# Fitting a nanobody to ribosomal protein bS20

A leucine lies exposed on a helix of small ribosomal subunit protein bS20 from Azobacteroides pseudotrichonymphae genomovar. CFP2, a hydrophobic spot among lysines, serines and asparagines. This surface is the target of the nanobody examined here. All structures and outcomes come from computational prediction, and none has been measured.

Target sequence: MANHKSSIKRIRKSQIRRLRNKYYAKTARNAVKNIRGTADKVQAGVLYKKVSKMLDKLAKKNVIHNNKANNLKSKLALYVNSLN

Starting nanobody, numbered sequentially along its chain: EVKLVESGGGLVQPGGSLRLSCAASGFTSNIIPYAWYRQTPGKQRDLVADIPIDGNTGYGDSVKGRFTISRDNTKNTVYLQMNSLKPEDTAVYYCTAAYPGSSGSSGFSVSWGQGTQVTVSS

Predicted complex (target, then binder):
Amino acid sequence: MANHKSSIKRIRKSQIRRLRNKYYAKTARNAVKNIRGTADKVQAGVLYKKVSKMLDKLAKKNVIHNNKANNLKSKLALYVNSLN
Amino acid sequence: EVKLVESGGGLVQPGGSLRLSCAASGFTSNIIPYAWYRQTPGKQRDLVADIPIDGNTGYGDSVKGRFTISRDNTKNTVYLQMNSLKPEDTAVYYCTAAYPGSSGSSGFSVSWGQGTQVTVSS
């Protein structure tokens, strides 16, 4: 059956996309939590830059929605700016 | 630049209620996230409540169930309804907002209001 693997590939593509999106959303939430566990403003600022780039890359690849990335980045900006 | 002006602070008895308002003005072209922080002398600012772009509000553990954050995008105003006030809620309350910066390294700029004093005492 020439298209057997093509049929399996099509069915799993939708499932893989859903699982990938769930995994990366959890990764983004964990990154937010990690920064919020950092009380030093200089260290939090360094982590924020790294996490912001991660979120931008995920949004560019359509792994997370732009609104989700902006929501997380803005929450983290408020947190980092609140530190002394 | 977004400018923030808080109002509604004052002296209230334990168990009482206050409603804080924060009026935003400036170059705001989108729905932006807001937060309320509070600070007592000699301590770091504590998150009281936030209302992100997506509207999924969050609260600090010590105020959950007693305080409610909301916003009116037509008036560019964010509110903090504070019920069942306790002496430990005494602090200066600050409104803050994050908004896209044209050249910021974080991608967001942050503005703070001057703060409004809330005092809970019998």

The leucine is target L78. The binder's CDR3 covers it, CDR1 touches target S74, CDR2 meets N70, N71 and K75, and the framework reaches N81 and S82. Each step makes replacements in the template, the best binder so far.

## CDR1 and its neighbours along the helix

Step 1 is A35P + P52G. Binder A35 in CDR1 grazes target L78, while P52 in CDR2 rests against target K75. The variant is inferior by the score and is dropped. No reliable pose emerges, so contacts cannot explain why. Proline removes a backbone hydrogen bond donor and glycine adds flexibility, so either might unsettle the binding surface.

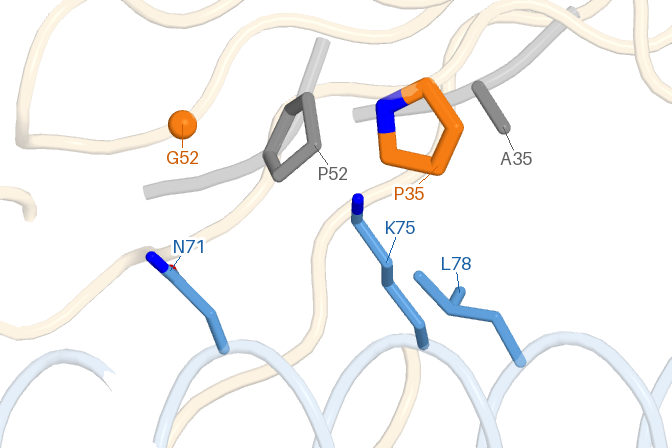
A35P + P52G near target N71, K75 and L78, with old side chains gray, new ones orange and target residues blue. Each close-up shows one of several predicted models, with close polar atoms joined by dashes; the discussion ignores those that don't recur across predictions.

Step 2 is I32N + F108Y. Binder I32 in CDR1 has no steady partner, and F108 in CDR3 lies against target N70, K73 and S74. Predicted binding is improved, and both replacements enter the template. N32 hydrogen bonds to target N71 and makes a backbone hydrogen bond with S74, while Y108 covers K73, S74 and A77. Binder P33 gains contact with K75 and L78, although I53 loses its hold on N70 and N71. Asparagine plausibly suits this polar patch, but the two contributions cannot be separated.

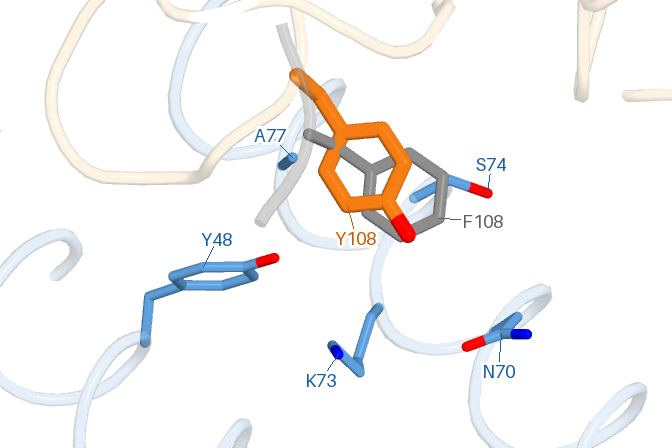
F108Y with target Y48, N70, K73, S74 and A77.

## Around target L78 and K75

Step 3 makes A98L in CDR3, where the alanine touches target L78. The predicted effect is negative, so alanine stays. Leucine reaches A77 as well as L78, but the pose shifts: binder N32 and D54 lose their hydrogen bonds to N71, and binder R45 approaches the like-charged target K41. The larger side chain probably acts as a wedge.

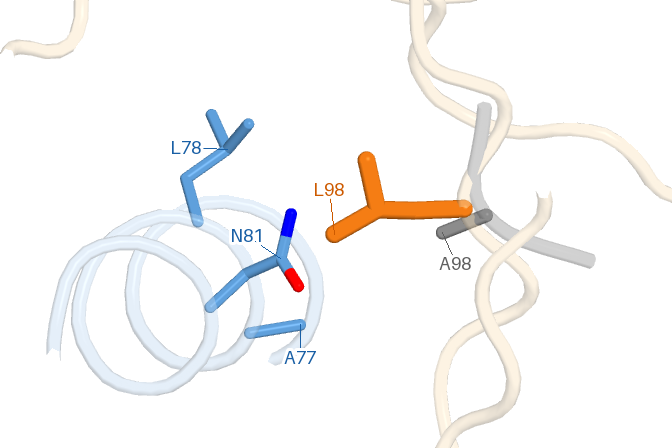
A98L with target A77, L78 and N81, the old binder laid onto the new pose.

Step 4 changes CDR2 with D50W + D54H. Binder D50 forms a salt bridge with target K75, and D54 hydrogen bonds to N71. Predicted binding is reduced, and both aspartates remain. W50 merely leans on K75, while H54 touches N67 and has a backbone hydrogen bond with N71. Losing the charge pair is a likely cause, though it is not tested alone.

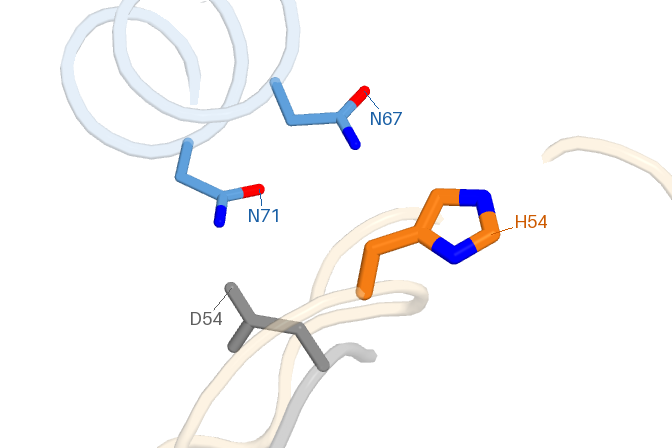
D54H with target N67 and N71.

## CDR3 over target K73 and S74

Step 5 is S106D + Y108L. Binder S106 touches target Y48, and Y108 spans K73, S74 and A77. This pair is inferior to the template by the score. D106 gains a salt bridge with K73 and a hydrogen bond to S52, but sits near the negative target D56. L108 touches only S74. Repulsion, lost packing or both may outweigh the new bonds.

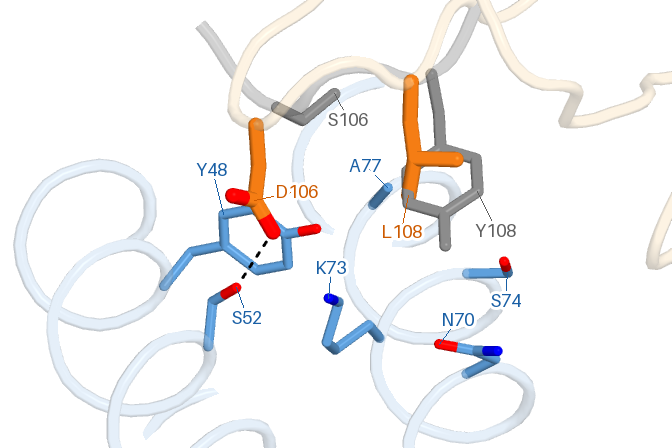
S106D + Y108L with target Y48, S52, N70, K73, S74 and A77.

Step 6, D54R + Y108F, alters the aspartate bonded to target N71 and the ring over K73, S74 and A77. Predicted binding is essentially unchanged, and the template stands. R54 has a backbone hydrogen bond with N71, and F108 covers the same three residues as tyrosine. This suggests that the hydroxyl is dispensable, and that I32N may have mattered more in step 2.

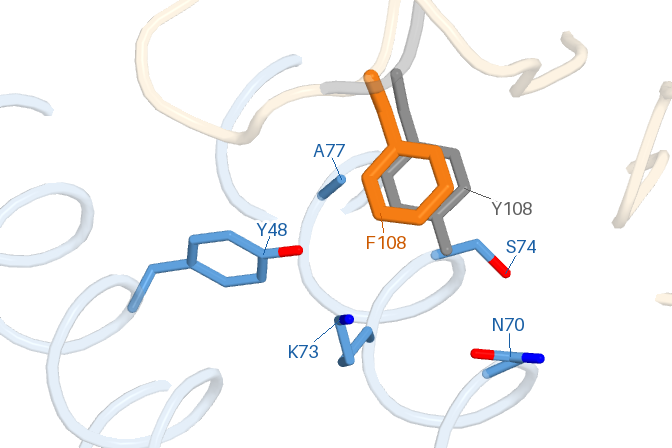
Y108F with target Y48, N70, K73, S74 and A77.

Step 7 makes Y108Q alone, again replacing the ring on target K73, S74 and A77. The predicted effect is strongly negative. Glutamine hydrogen bonds to S74 and touches A77 but leaves K73, and binder S106 loses Y48. A flexible amide apparently cannot substitute for a flat ring, which can lie along a lysine's hydrocarbon stem.

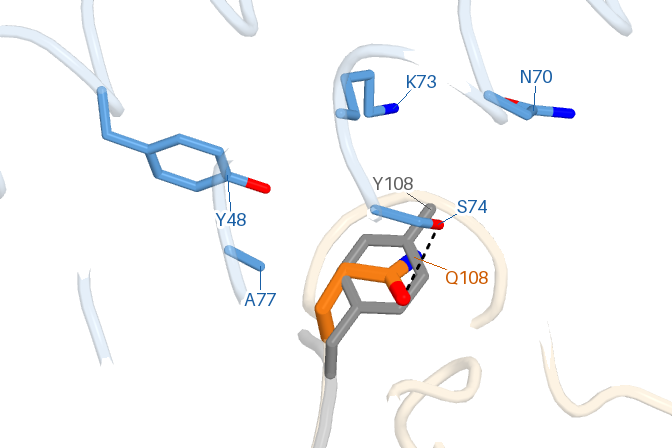
Y108Q with target Y48, N70, K73, S74 and A77.

Step 8, Y108G, removes the side chain from that same target patch. The variant is far inferior by the score, and tyrosine stays. The binder cannot be placed with confidence, which is consistent with a need for the ring, although extra loop flexibility may contribute.

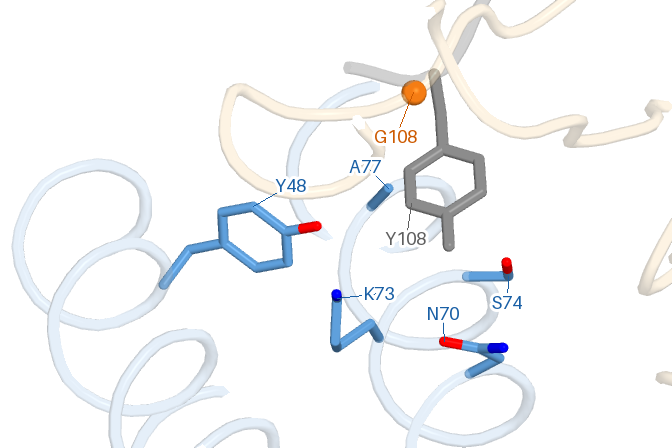
Y108G with target Y48, N70, K73, S74 and A77.

## The helix face from target N71 to N81

Step 9 is P33E + T96M. Binder P33 in CDR1 contacts target S74, K75 and L78, and T96 in CDR3 touches L78. The predicted effect is neutral, so neither is kept. E33 hydrogen bonds to S74, pairs with K75 and still touches L78, while M96 adds N81. Binder S106 and Y108 lose contact with Y48 and A77, respectively. These losses, or the cost of stripping water from glutamate, may cancel the gains.

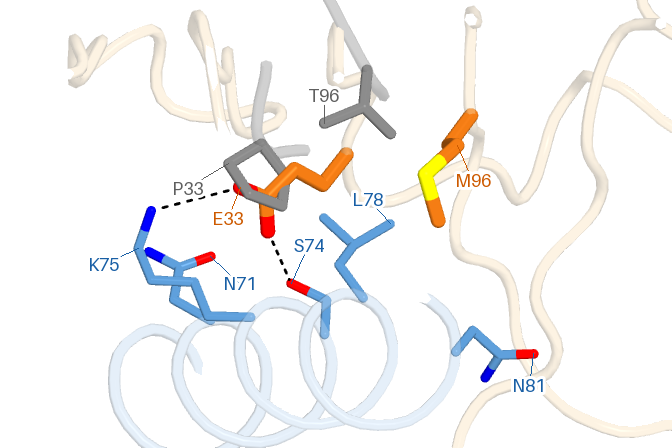
P33E + T96M with target N71, S74, K75, L78 and N81.

Step 10 makes V110Y in CDR3, where valine meets target L78 and N81. The variant is about level with the template, and valine remains. Tyrosine adds A77, but binder A98 loses L78, S106 loses Y48 and Y108 loses K73. The extra bulk seems only to redistribute the packing.

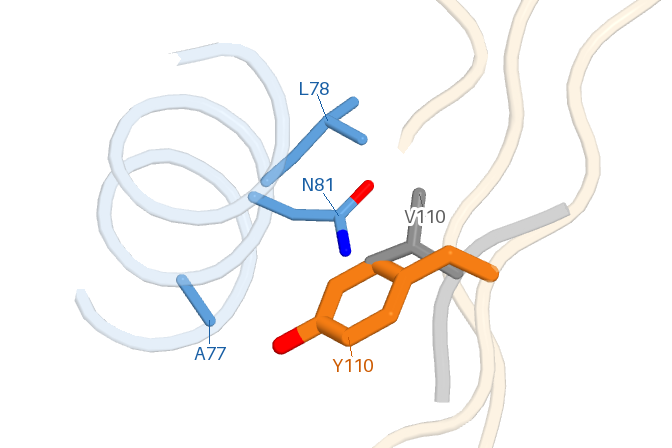
V110Y with target A77, L78 and N81.

Step 11 is P33M, replacing the proline against target S74, K75 and L78. The variant is superior by the score and becomes the template. Methionine keeps all three contacts and adds N71. Binder N32 now hydrogen bonds to the backbone of target N70 and trades its backbone bond with S74 for a side-chain one, while CDR3 gives up some packing on Y48 and A77. Methionine probably moulds to the helix, and removing proline may let its neighbour settle.

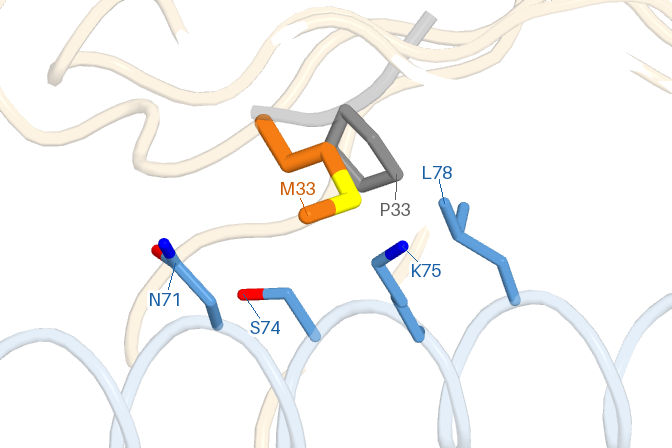
P33M with target N71, S74, K75 and L78.

## The CDR2 and CDR3 edges

Step 12 is N56S + S106T. Binder N56 in CDR2 has no steady contact. In the current template, S106 touches target S52, hydrogen bonds to D56 and makes a backbone hydrogen bond with K73. Predicted binding is about the same, and the pair is set aside. S56 only brushes N71, and T106 skims Y48, K49 and S52, so the serine's bonds appear to contribute little.

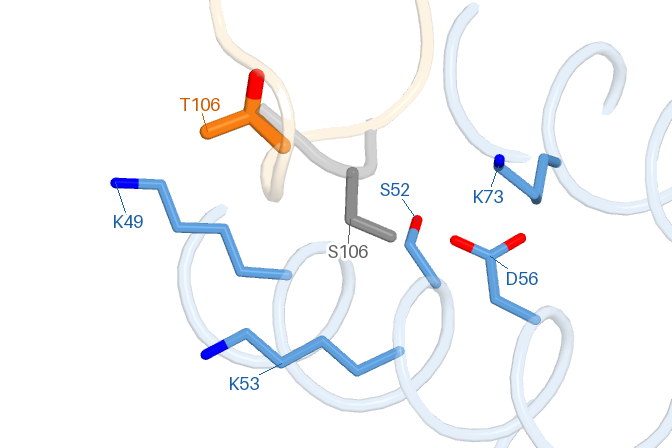
S106T with target K49, S52, K53, D56 and K73.

Step 13 is G58E + S106T. Binder G58 in CDR2 lacks a steady partner, while S106 meets target S52, D56 and K73. There is no clear predicted effect, and neither is adopted. E58 forms a salt bridge with K75, and T106 touches K53 while keeping the backbone bond with K73. Because binder D50 already pairs with K75, a second acid may be redundant, as in step 9.

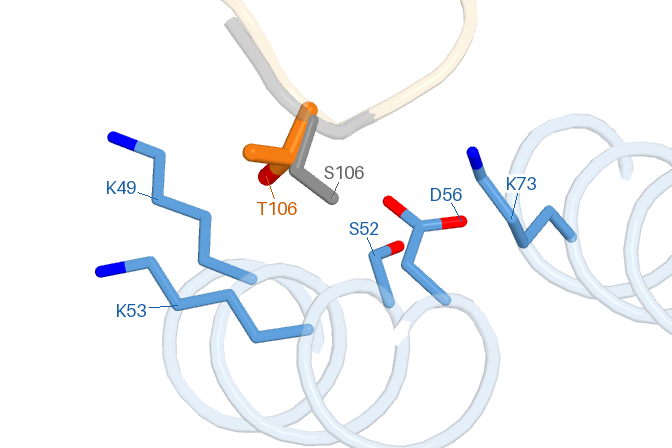
S106T among target K49, S52, K53, D56 and K73.

Step 14 isolates S106T, at the serine beside target S52, D56 and K73. Predicted binding is effectively unchanged, so serine stays. Threonine again touches K53 and preserves the backbone bond. Either small hydroxyl residue seems acceptable here.

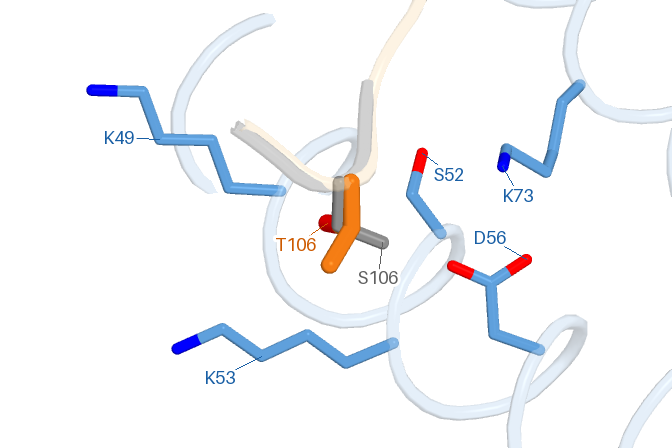
S106T beside target K49, S52, K53, D56 and K73.

## The CDR1 and CDR3 loops

Step 15 is N32V + M33F. Binder N32 hydrogen bonds to target N70, N71 and S74, and M33 lies across N71, S74, K75 and L78. Predicted binding is sharply reduced, and the pair is discarded. There is no dependable pose to inspect. Valine cannot make side-chain hydrogen bonds and phenylalanine is less adaptable than methionine, so either could be responsible.

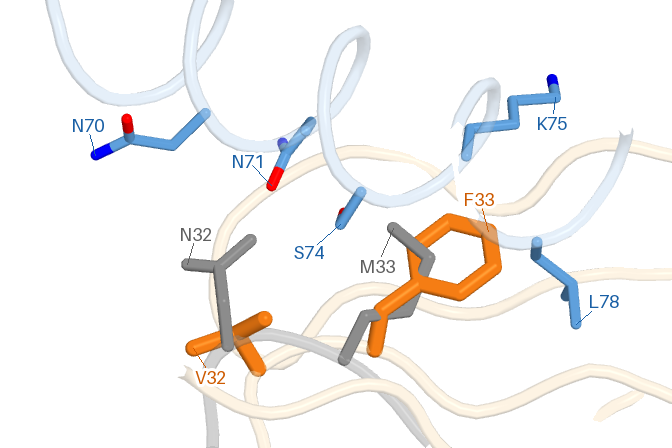
N32V + M33F with target N70, N71, S74, K75 and L78.

Step 16 makes S102N at a CDR3 serine with no lasting target contact. The variant is comparable to the template by the score and is not kept. Asparagine also finds no partner, presumably because this part of the loop faces solvent.

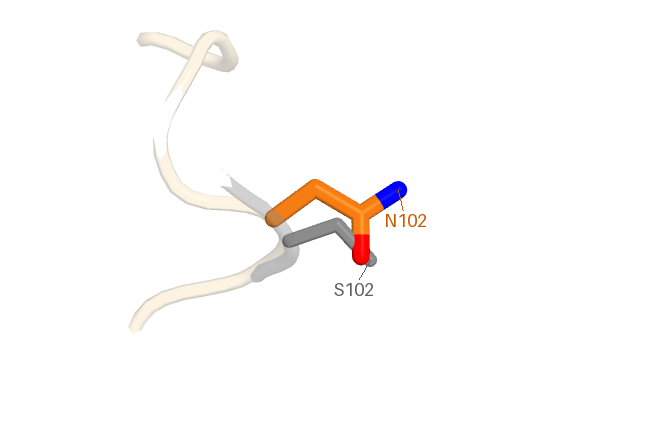
S102N, with no target residue close enough to be drawn.

## The whole interface

The best design carries I32N + P33M + F108Y. It is far superior to the starting nanobody by the score, and its interface is predicted with moderate confidence.

Final sequence: EVKLVESGGGLVQPGGSLRLSCAASGFTSNINMYAWYRQTPGKQRDLVADIPIDGNTGYGDSVKGRFTISRDNTKNTVYLQMNSLKPEDTAVYYCTAAYPGSSGSSGYSVSWGQGTQVTVSS

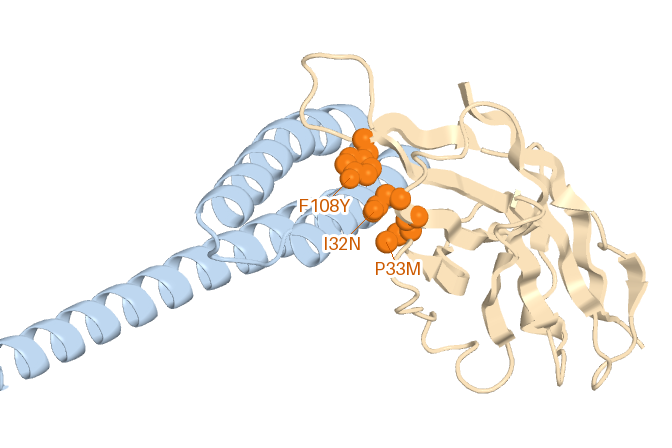
The final complex, with the target pale blue, the binder pale orange and side chains that differ from the start as orange spheres.

The predictions favor a binder that grips the target helix from N70 to S82. An aromatic ring at binder position 108, tyrosine or apparently phenylalanine, covers target K73 and S74. Flexible methionine at 33 spans N71 to L78, beside a hydrogen-bonding asparagine at 32, whose contribution is not isolated. An acid at 50 pairs with K75, a small residue at 98 fits against L78, and valine suffices at 110. Framework Y37 and W112, never varied, complete the contact around target L78, N81 and S82.

The predictions disfavor losing the ring at 108 or putting leucine's bulk at 98. They also disfavor the pairs N32V + M33F, D50W + D54H and A35P + P52G. Extra acids near target K75, and conservative replacements at binder positions 56, 102 and 106, bring no expected gain in binding.